The target is a bacterial response regulatory domain-containing protein.

Target sequence: MTTALIVEDSLTDRNLLTSYLQKAGMTVKTAQSCEEALNIIQQMSLDVVFLDVVLPGQSGFEFCRDLKTNEDTRAIPIIICSTKDTEADKLWGSMLGADAYLTKPVDQQLLTQTVEQLIP

Starting nanobody: EVQLVESGGGLVQPGRSLTLSCAASGFISGIVAMGWYRQAPGKQRELVAAILGERTKYADSVKGRFTISRDNAKNSIYLQMNSLRPEDTALYYCAILEWVERGPYFPENYLYWGQGTQVTVSS

The predicted pose of the binder on its target:
């Protein structure tokens, strides 16, 4: 059983990602902020995190850095999903430890390919 | 307001080594990664190496030959280039990637560039 966490405050974007991941056979959990996401991460085992950059409070870039520098969470694959699409944004995500970067609007086929590469 | 000054470029023979330096000055309000890009004639500028804290990233074409390092006391980065090849010939730019949050929902990334230093690898 493969479990994904979506960290996204937009209902529309959460629903779209949930639909794509459920069609790919995954169990989906959602969070609307990094604080809520951290509570879920501490309470259960996750196979992947989909993380928006633009969030209330702590940004997804900062959260990604925090997860990847913490020994207890750094092994969790992180896919950034964001409208921020410049080469600078993508490089920053990579330097913070993100395992992949998907720009919005998220392509279902690319999302599926990315998940398959990160979670064999 | 951010200034980057590169040095250390030159003409070298294949197989030799060269060290590039970049000193950064000015006010930086956010968290920064620093790095090196290069542009060969007729090609697009490409990332060579970047460093943020202990995390480094290298282009595949330079892994094992180039090493980026950072001296926080001097606010400087260095690129040690070993086993140089003619295809390493390029204008090398120091770069800063700055992350700034101006409030909820307003994260910004900026790239700042130096003027570049020429590296030419030729017999």
């Amino acid at each position: 059983m493969t479990t994904a966490l979506i960290v996204e405050d937009s209902l529309t974007d959460r629903n779209l990602l949930t639909s794509y991941l459920q069609k790919a056979g995954m169990t989906v959990k959602t969070a609307q902020s990094c604080e809520e996401a951290l509570n879920i991460i501490q309470q259960m085992s996750l196979d992947v995190v989909f993380l928006d950059v633009v969030l209330p409070g702590q940004s997804g870039f900062e959260f990604c850095r925090d997860l990847k520098t913490n020994e207890d969470t750094r092994a969790i694959p992180i896919i950034i999903c964001s409208t921020k699409d410049t080469e600078a944004d993508k490089l920053w995500g990579s330097m913070l430890g993100a395992d992949a970067y998907l720009t919005k609007p998220v392509d279902q086929q690319l999302l599926t390919q990315t998940v398959e590469q990160l979670i064999p | 307001e951010v200034q980057l000054v590169e040095s250390g470029g030159g003409l070298v023979q294949p197989g030799r080594s060269l060290t590039l330096s970049c000193a950064a000055s000015g006010f930086i309000s956010g968290i920064v990664a620093m790095g090196w890009y290069r542009q060969a004639p007729g090609k697009q500028r490409e990332l060579v190496a970047a460093i943020l804290g202990e995390r480094t990233k290298y282009a595949d074409s330079v892994k094992g030959r180039f090493t980026i390092s950072r001296d926080n006391a001097k606010n400087s980065i260095y690129l040690q280039m070993n086993s140089l090849r003619p295809e390493d010939t390029a204008l090398y730019y120091c770069a800063i990637l700055e992350w700034v949050e101006r409030g909820p929902y307003f994260p910004e990334n900026y790239l700042y560039w130096g003027q570049g230093t020429q590296v030419t690898v030729s017999s």

Every structure and binding outcome here was predicted by computation, and none was measured.

## Variant 1: V32A and L97Y

Swapping V32A in CDR1 and L97Y in CDR3 gave a poorer predicted binder than the starting design. The binder's Leu97 had rested against the target's helical residues Ala88, Leu91 and Trp92, while Val32 only grazed Trp92. The variant could not be placed reliably on the target. Tyrosine may have been too bulky for that spot, but neither swap was tested alone.

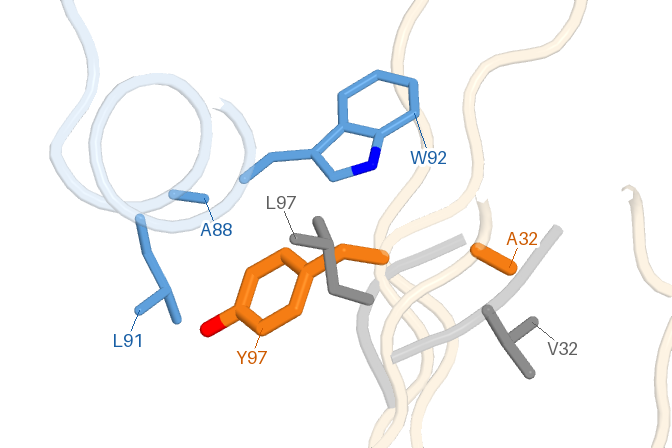
L97Y and V32A near target Ala88, Leu91 and Trp92, with old side chains in gray, new ones in orange and target residues in blue. These views use one predicted model apiece and draw its polar contacts as dashes; some don't hold up in repeat predictions, and the text doesn't count them.

## Variant 2: L97I and N109P

Predicted affinity decreased with the CDR3 pair L97I and N109P. The binder's Asn109 had hydrogen-bonded to the target's Asp89 and, like Leu97, lain against Ala88 and Trp92. No trustworthy complex emerged for the variant. Proline lacks asparagine's amide side chain and restricts the backbone, which is a plausible cost, though the pair did not isolate it.

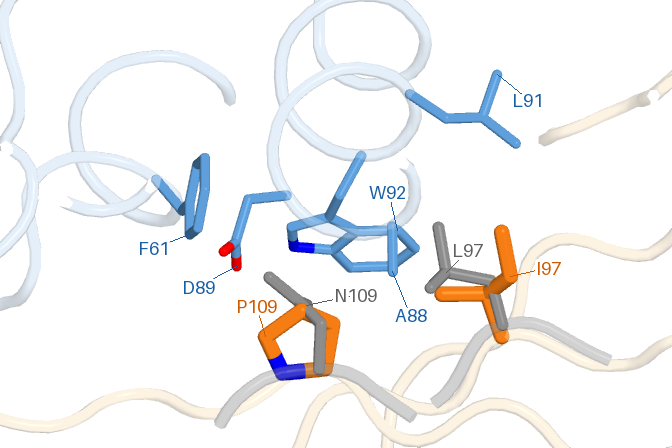
N109P and L97I with target Phe61, Ala88, Asp89, Leu91 and Trp92.

## Variant 3: I51L and W99M

With I51L in CDR2 and W99M in CDR3, the nanobody was less likely to bind, by the model. Its Trp99 had met the target's aromatic Phe61 and Trp92, whereas Ile51 hardly reached Met95. The new binding geometry was uncertain, so the contacts could not show which swap was responsible.

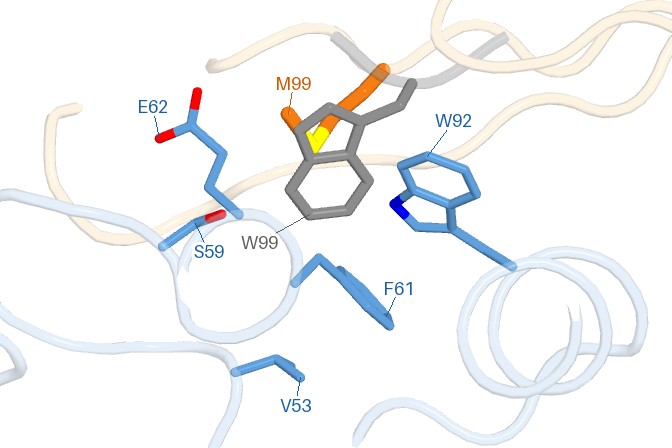
W99M with target Val53, Ser59, Phe61, Glu62 and Trp92.

## Variant 4: K57T

The single CDR2 swap K57T lowered predicted affinity. The binder's Lys57 had donated a hydrogen bond to the target's Ser94. Threonine can also form hydrogen bonds, but it was probably too short to span the same gap. There was no dependable structure to confirm this.

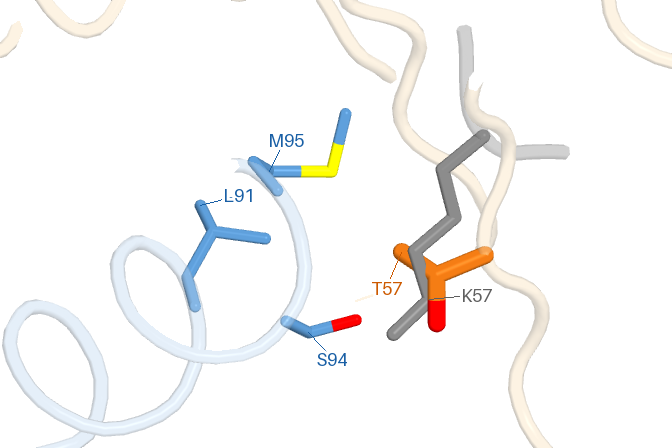
K57T beside target Leu91, Ser94 and Met95.

## Variant 5: L52W

L52W, also in CDR2, made a far poorer predicted binder. The binder's Leu52 had fitted against the target's Trp92 and Met95, and with tryptophan there the model found no convincing arrangement. Both residues are hydrophobic, so the likely problem was the size and shape of the rigid indole ring.

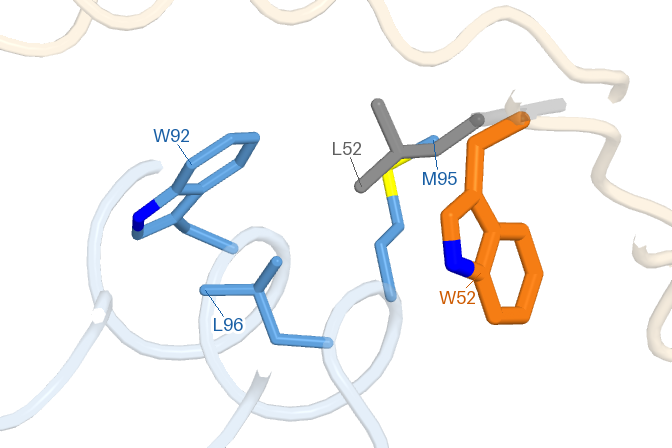
L52W beside target Trp92, Met95 and Leu96.

## Variant 6: A33I

A33I in CDR1 increased predicted affinity, and this variant replaced the start as the best design so far. The binder's Ala33 had reached only the target's Trp92, while isoleucine also reached Leu91 and Met95, apparently filling spare room along that hydrophobic helix face.

Elsewhere, binder Ala50 gained contact with target Leu91, and binder Trp99 with target Leu96. The binder's Leu97 lost its contact with Leu91, and the hydrogen bonds from Lys57 to target Ser94 and from Tyr105 to target Asp9 disappeared. The added nonpolar burial seemed to outweigh those losses.

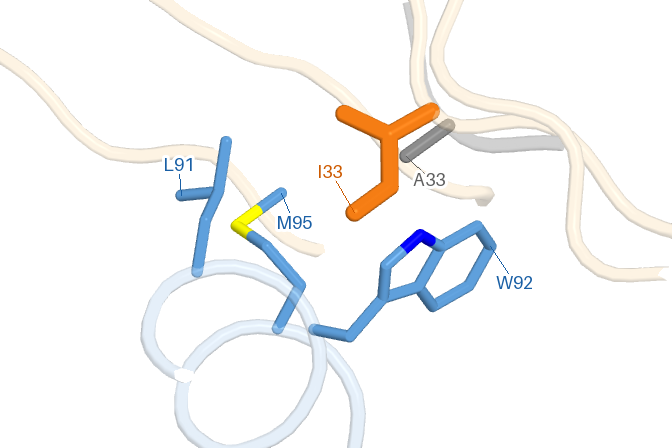
A33I with target Leu91, Trp92 and Met95.

## Variant 7: W99Y

Added on top of A33I, W99Y left predicted affinity about the same and was not kept. The binder's Trp99 had contacted the target's Phe61, Glu62, Trp92 and Leu96. Tyrosine retained Phe61 and Trp92 and added a hydrogen bond to target Ser59. Binder Tyr105 also bonded to target Asp9 again, and binder Pro107 gained packing and a backbone hydrogen bond with target Lys84. These gains may have offset the smaller ring surface.

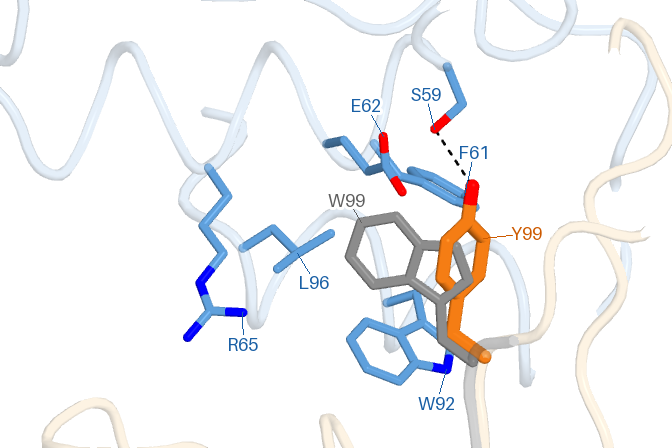
W99Y among target Ser59, Phe61, Glu62, Trp92 and Leu96.

## Variant 8: L52V and K57R

Combining L52V and K57R in CDR2 made binding far less likely, by the model. In the best design so far, Leu52 leaned on the target's Met95, and Lys57 only skimmed target Leu91, Ser94 and Met95. The variant had no reliable placement. Valine may have fallen short of Met95, or arginine's larger head may have crowded the helix.

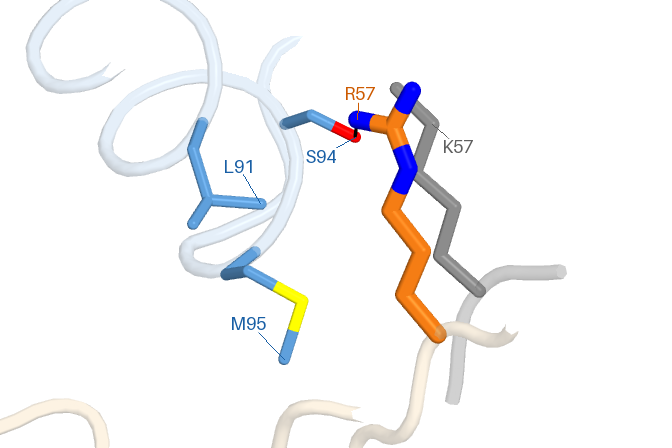
K57R near target Leu91, Ser94 and Met95.

## Variant 9: A50L and I51F

Predicted affinity fell sharply with the neighboring CDR2 swaps A50L and I51F. The binder's Ala50 had sat against the target's Leu91 and Met95, with Ile51 at the very edge of Met95. The model could not settle on a complex. Leucine may have overfilled a space suited to a methyl group, or phenylalanine may have disturbed the nanobody's own packing.

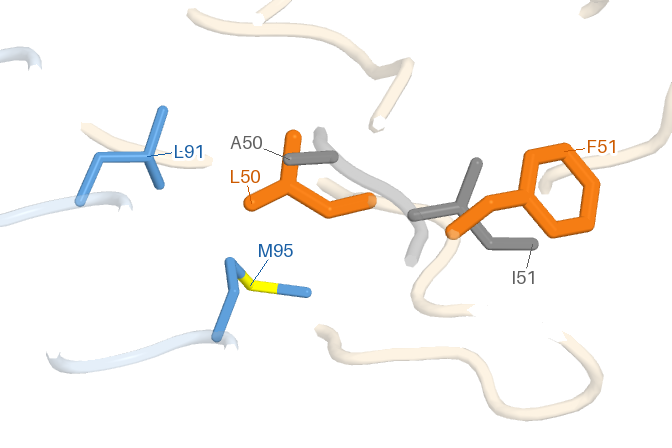
A50L and I51F beside target Leu91 and Met95.

## Variant 10: W99E

W99E produced a poorer predicted binder. Where the binder's tryptophan had touched target Phe61, Glu62, Trp92 and Leu96, glutamate kept only Trp92. Losing Phe61, which tyrosine had preserved, probably mattered, and a negative charge near the target's Glu62 may have added to the cost.

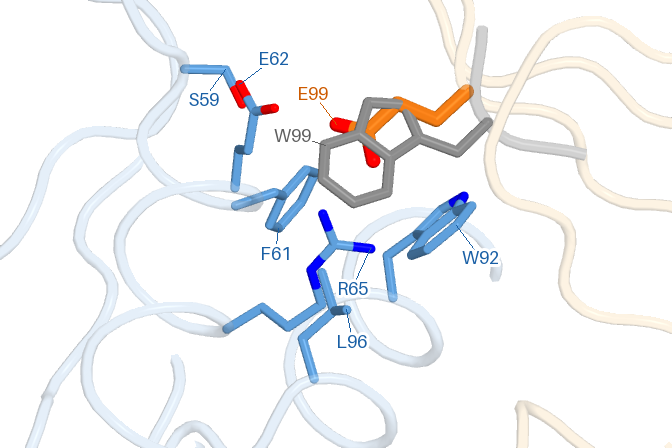
W99E among target Phe61, Glu62, Arg65, Trp92 and Leu96.

## Variant 11: F106M

The CDR3 swap F106M left the nanobody about as likely to bind, by the model, and was not carried forward. Neither phenylalanine nor methionine made a steady contact with the target, which fit the neutral result. Binder Tyr105 regained its hydrogen bond to target Asp9, with no evident benefit.

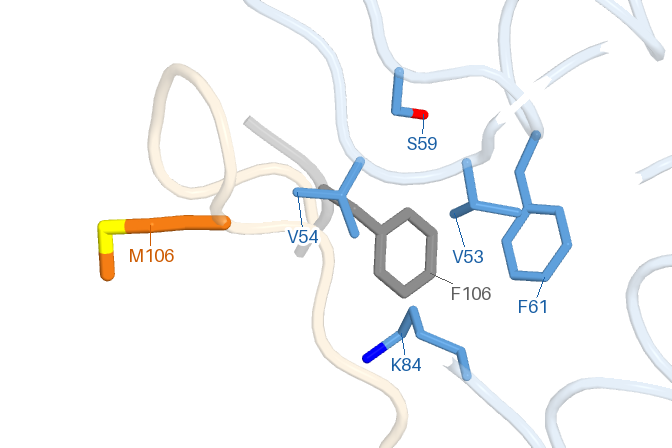
F106M with target Val53, Val54, Ser59, Phe61 and Lys84.

## Variant 12: W99L and F106D

Together, W99L and F106D gave a better predicted binder, and both joined A33I in the best design so far. The binder's Leu99 gave up target Glu62 and Leu96 but held on to Phe61 and Trp92, so an aromatic ring was not required there. Asp106 formed a salt bridge with the target's Lys84, where phenylalanine had had no steady partner.

Binder Pro107 also settled against target Val53, Ser59 and Phe61. The charge pair may have anchored the loop while the smaller leucine made room for it, but neither swap could be credited alone.

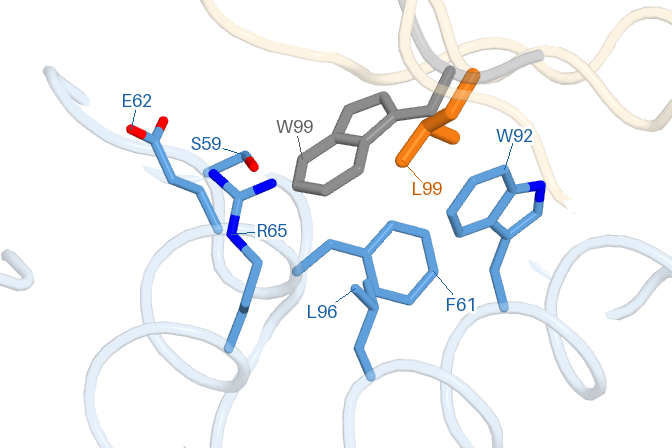
W99L among target Ser59, Phe61, Glu62, Trp92 and Leu96.

## Variant 13: I33V

Trimming the CDR1 side chain with I33V decreased predicted affinity. Valine still touched the target's Trp92 and Met95 but no longer reached Leu91, and a new contact between binder Asn109 and target Trp92 did not make up for it. Alanine had also missed Leu91, which suggested that isoleucine's reach was what counted.

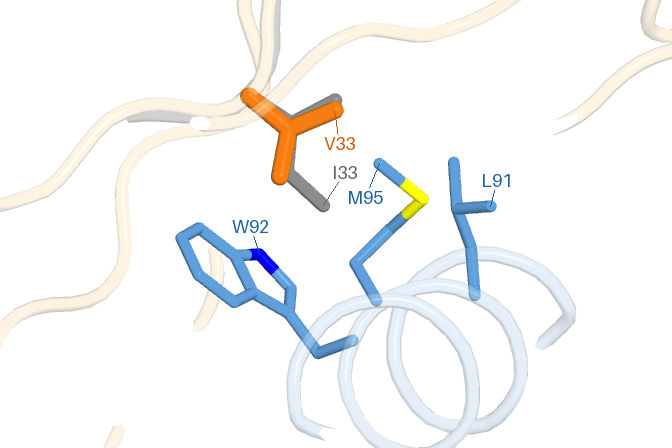
I33V with target Leu91, Trp92 and Met95.

## Variant 14: Y105R

Predicted affinity was essentially unchanged by Y105R in CDR3, so tyrosine stayed. In the best design so far, Tyr105 only brushed the target's loop at Val53, Val54, Leu55, Gly57 and Ser59, and arginine made just a glancing contact with Gly57. There seemed to be little to lose at so loosely engaged a position.

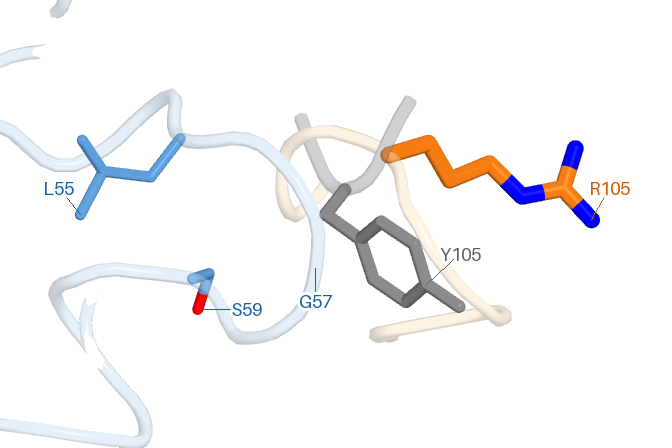
Y105R near target Leu55, Gly57 and Ser59.

## Variant 15: P107A and E108D

The model rated the CDR3 pair P107A and E108D less likely to bind. The binder's Pro107 had nestled against target Val53, Ser59, Phe61 and Lys84, whereas alanine kept only the backbone hydrogen bond to Lys84.

Binder Glu108 had made no steady contact. Asp108 formed a salt bridge with Lys84, but Asp106 lost its own, so the bridge merely moved. Lost proline packing was a likely cost, though not isolated, and the return of binder Tyr105's hydrogen bond to target Asp9 did not rescue the variant.

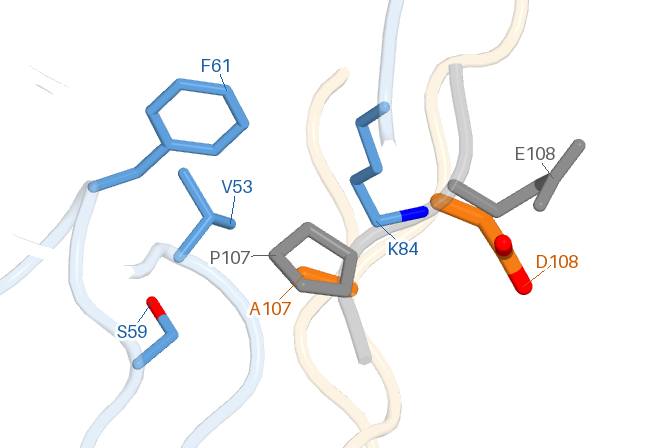
P107A and E108D with target Val53, Ser59, Phe61 and Lys84.

## Variant 16: L52P and E101D

L52P in CDR2 with E101D in CDR3 caused a large drop in predicted affinity. The binder's Leu52 had covered target Met95, and its Glu101 had hydrogen-bonded to target Ser59 despite lying near the like-charged Glu62. No credible complex was predicted. Proline could have distorted CDR2, and the shorter aspartate could have missed Ser59.

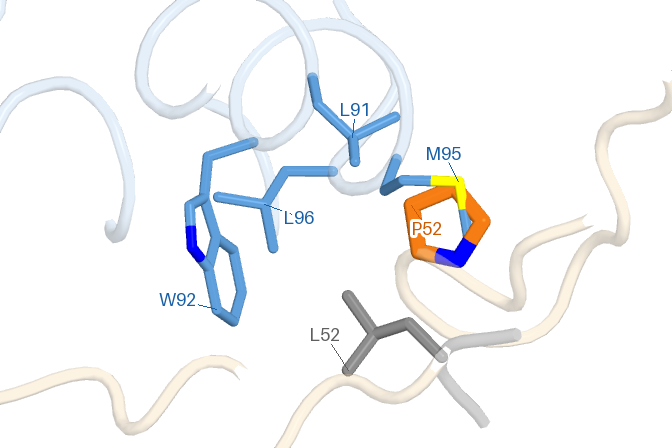
L52P, with the variant laid onto the earlier design's pose, near target Leu91, Trp92, Met95 and Leu96.

## Variant 17: R55K and L97I

R55K in CDR2 and L97I in CDR3 yielded a better predicted binder, and both were kept. The binder's Lys55 stayed against target Met95 but lacked arginine's hydrogen bond to that residue's backbone. Ile97 contacted target Trp92, where leucine had contacted Ala88 and Leu91.

A closer fit to Trp92 may have helped, but the contacts did not clearly explain the gain. L97I had fared worse alongside N109P, which cast suspicion on that proline, although the surrounding design also differed.

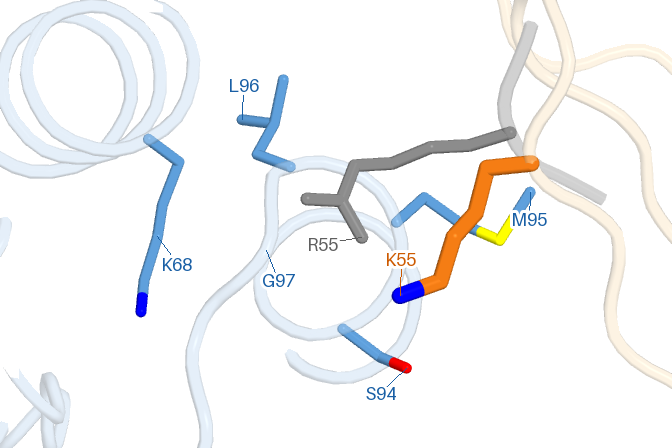
R55K near target Lys68, Ser94, Met95, Leu96 and Gly97.

## What the predictions favor

The best design overall was variant 17, carrying A33I, R55K, L97I, W99L and F106D. It was a far better predicted binder than the start, with a confidently modelled interface.

Final sequence: EVQLVESGGGLVQPGRSLTLSCAASGFISGIVIMGWYRQAPGKQRELVAAILGEKTKYADSVKGRFTISRDNAKNSIYLQMNSLRPEDTALYYCAIIELVERGPYDPENYLYWGQGTQVTVSS

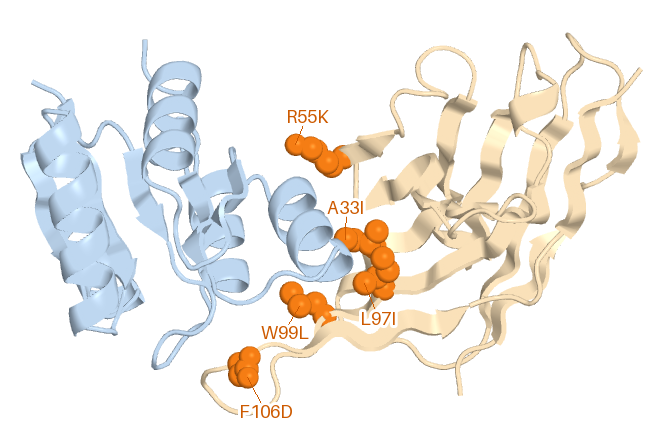
The whole final complex, with the target in pale blue, the binder in pale orange and the side chains that differ from the start as orange spheres.

The predictions favor closely fitted nonpolar side chains over the target's Leu91, Trp92 and Met95. The binder covered that patch mainly with Ile31, Ile33, framework Leu47, Ala50, Leu52 and Ile97, with Lys55 and Lys57 alongside Met95. Binder position 33 did best with isoleucine, and position 99 with an uncharged side chain reaching both target Phe61 and Trp92.

Around that core, the model favors a CDR3 with Pro107 against target Val53, Ser59 and Phe61, Asp106 paired with target Lys84, and Asn109 hydrogen-bonded to target Asp89 and Trp92. Binder position 105 tolerated arginine as well as tyrosine.

The predictions argue against shortening binder Ile33, putting threonine at 57 or placing glutamate at 99. Paired swaps also warn against adding bulk at 50 and 51, removing Pro107 or introducing proline at 109. Leu52 deserves the most caution, since every variant that replaced it, alone or in a pair, was a far poorer predicted binder.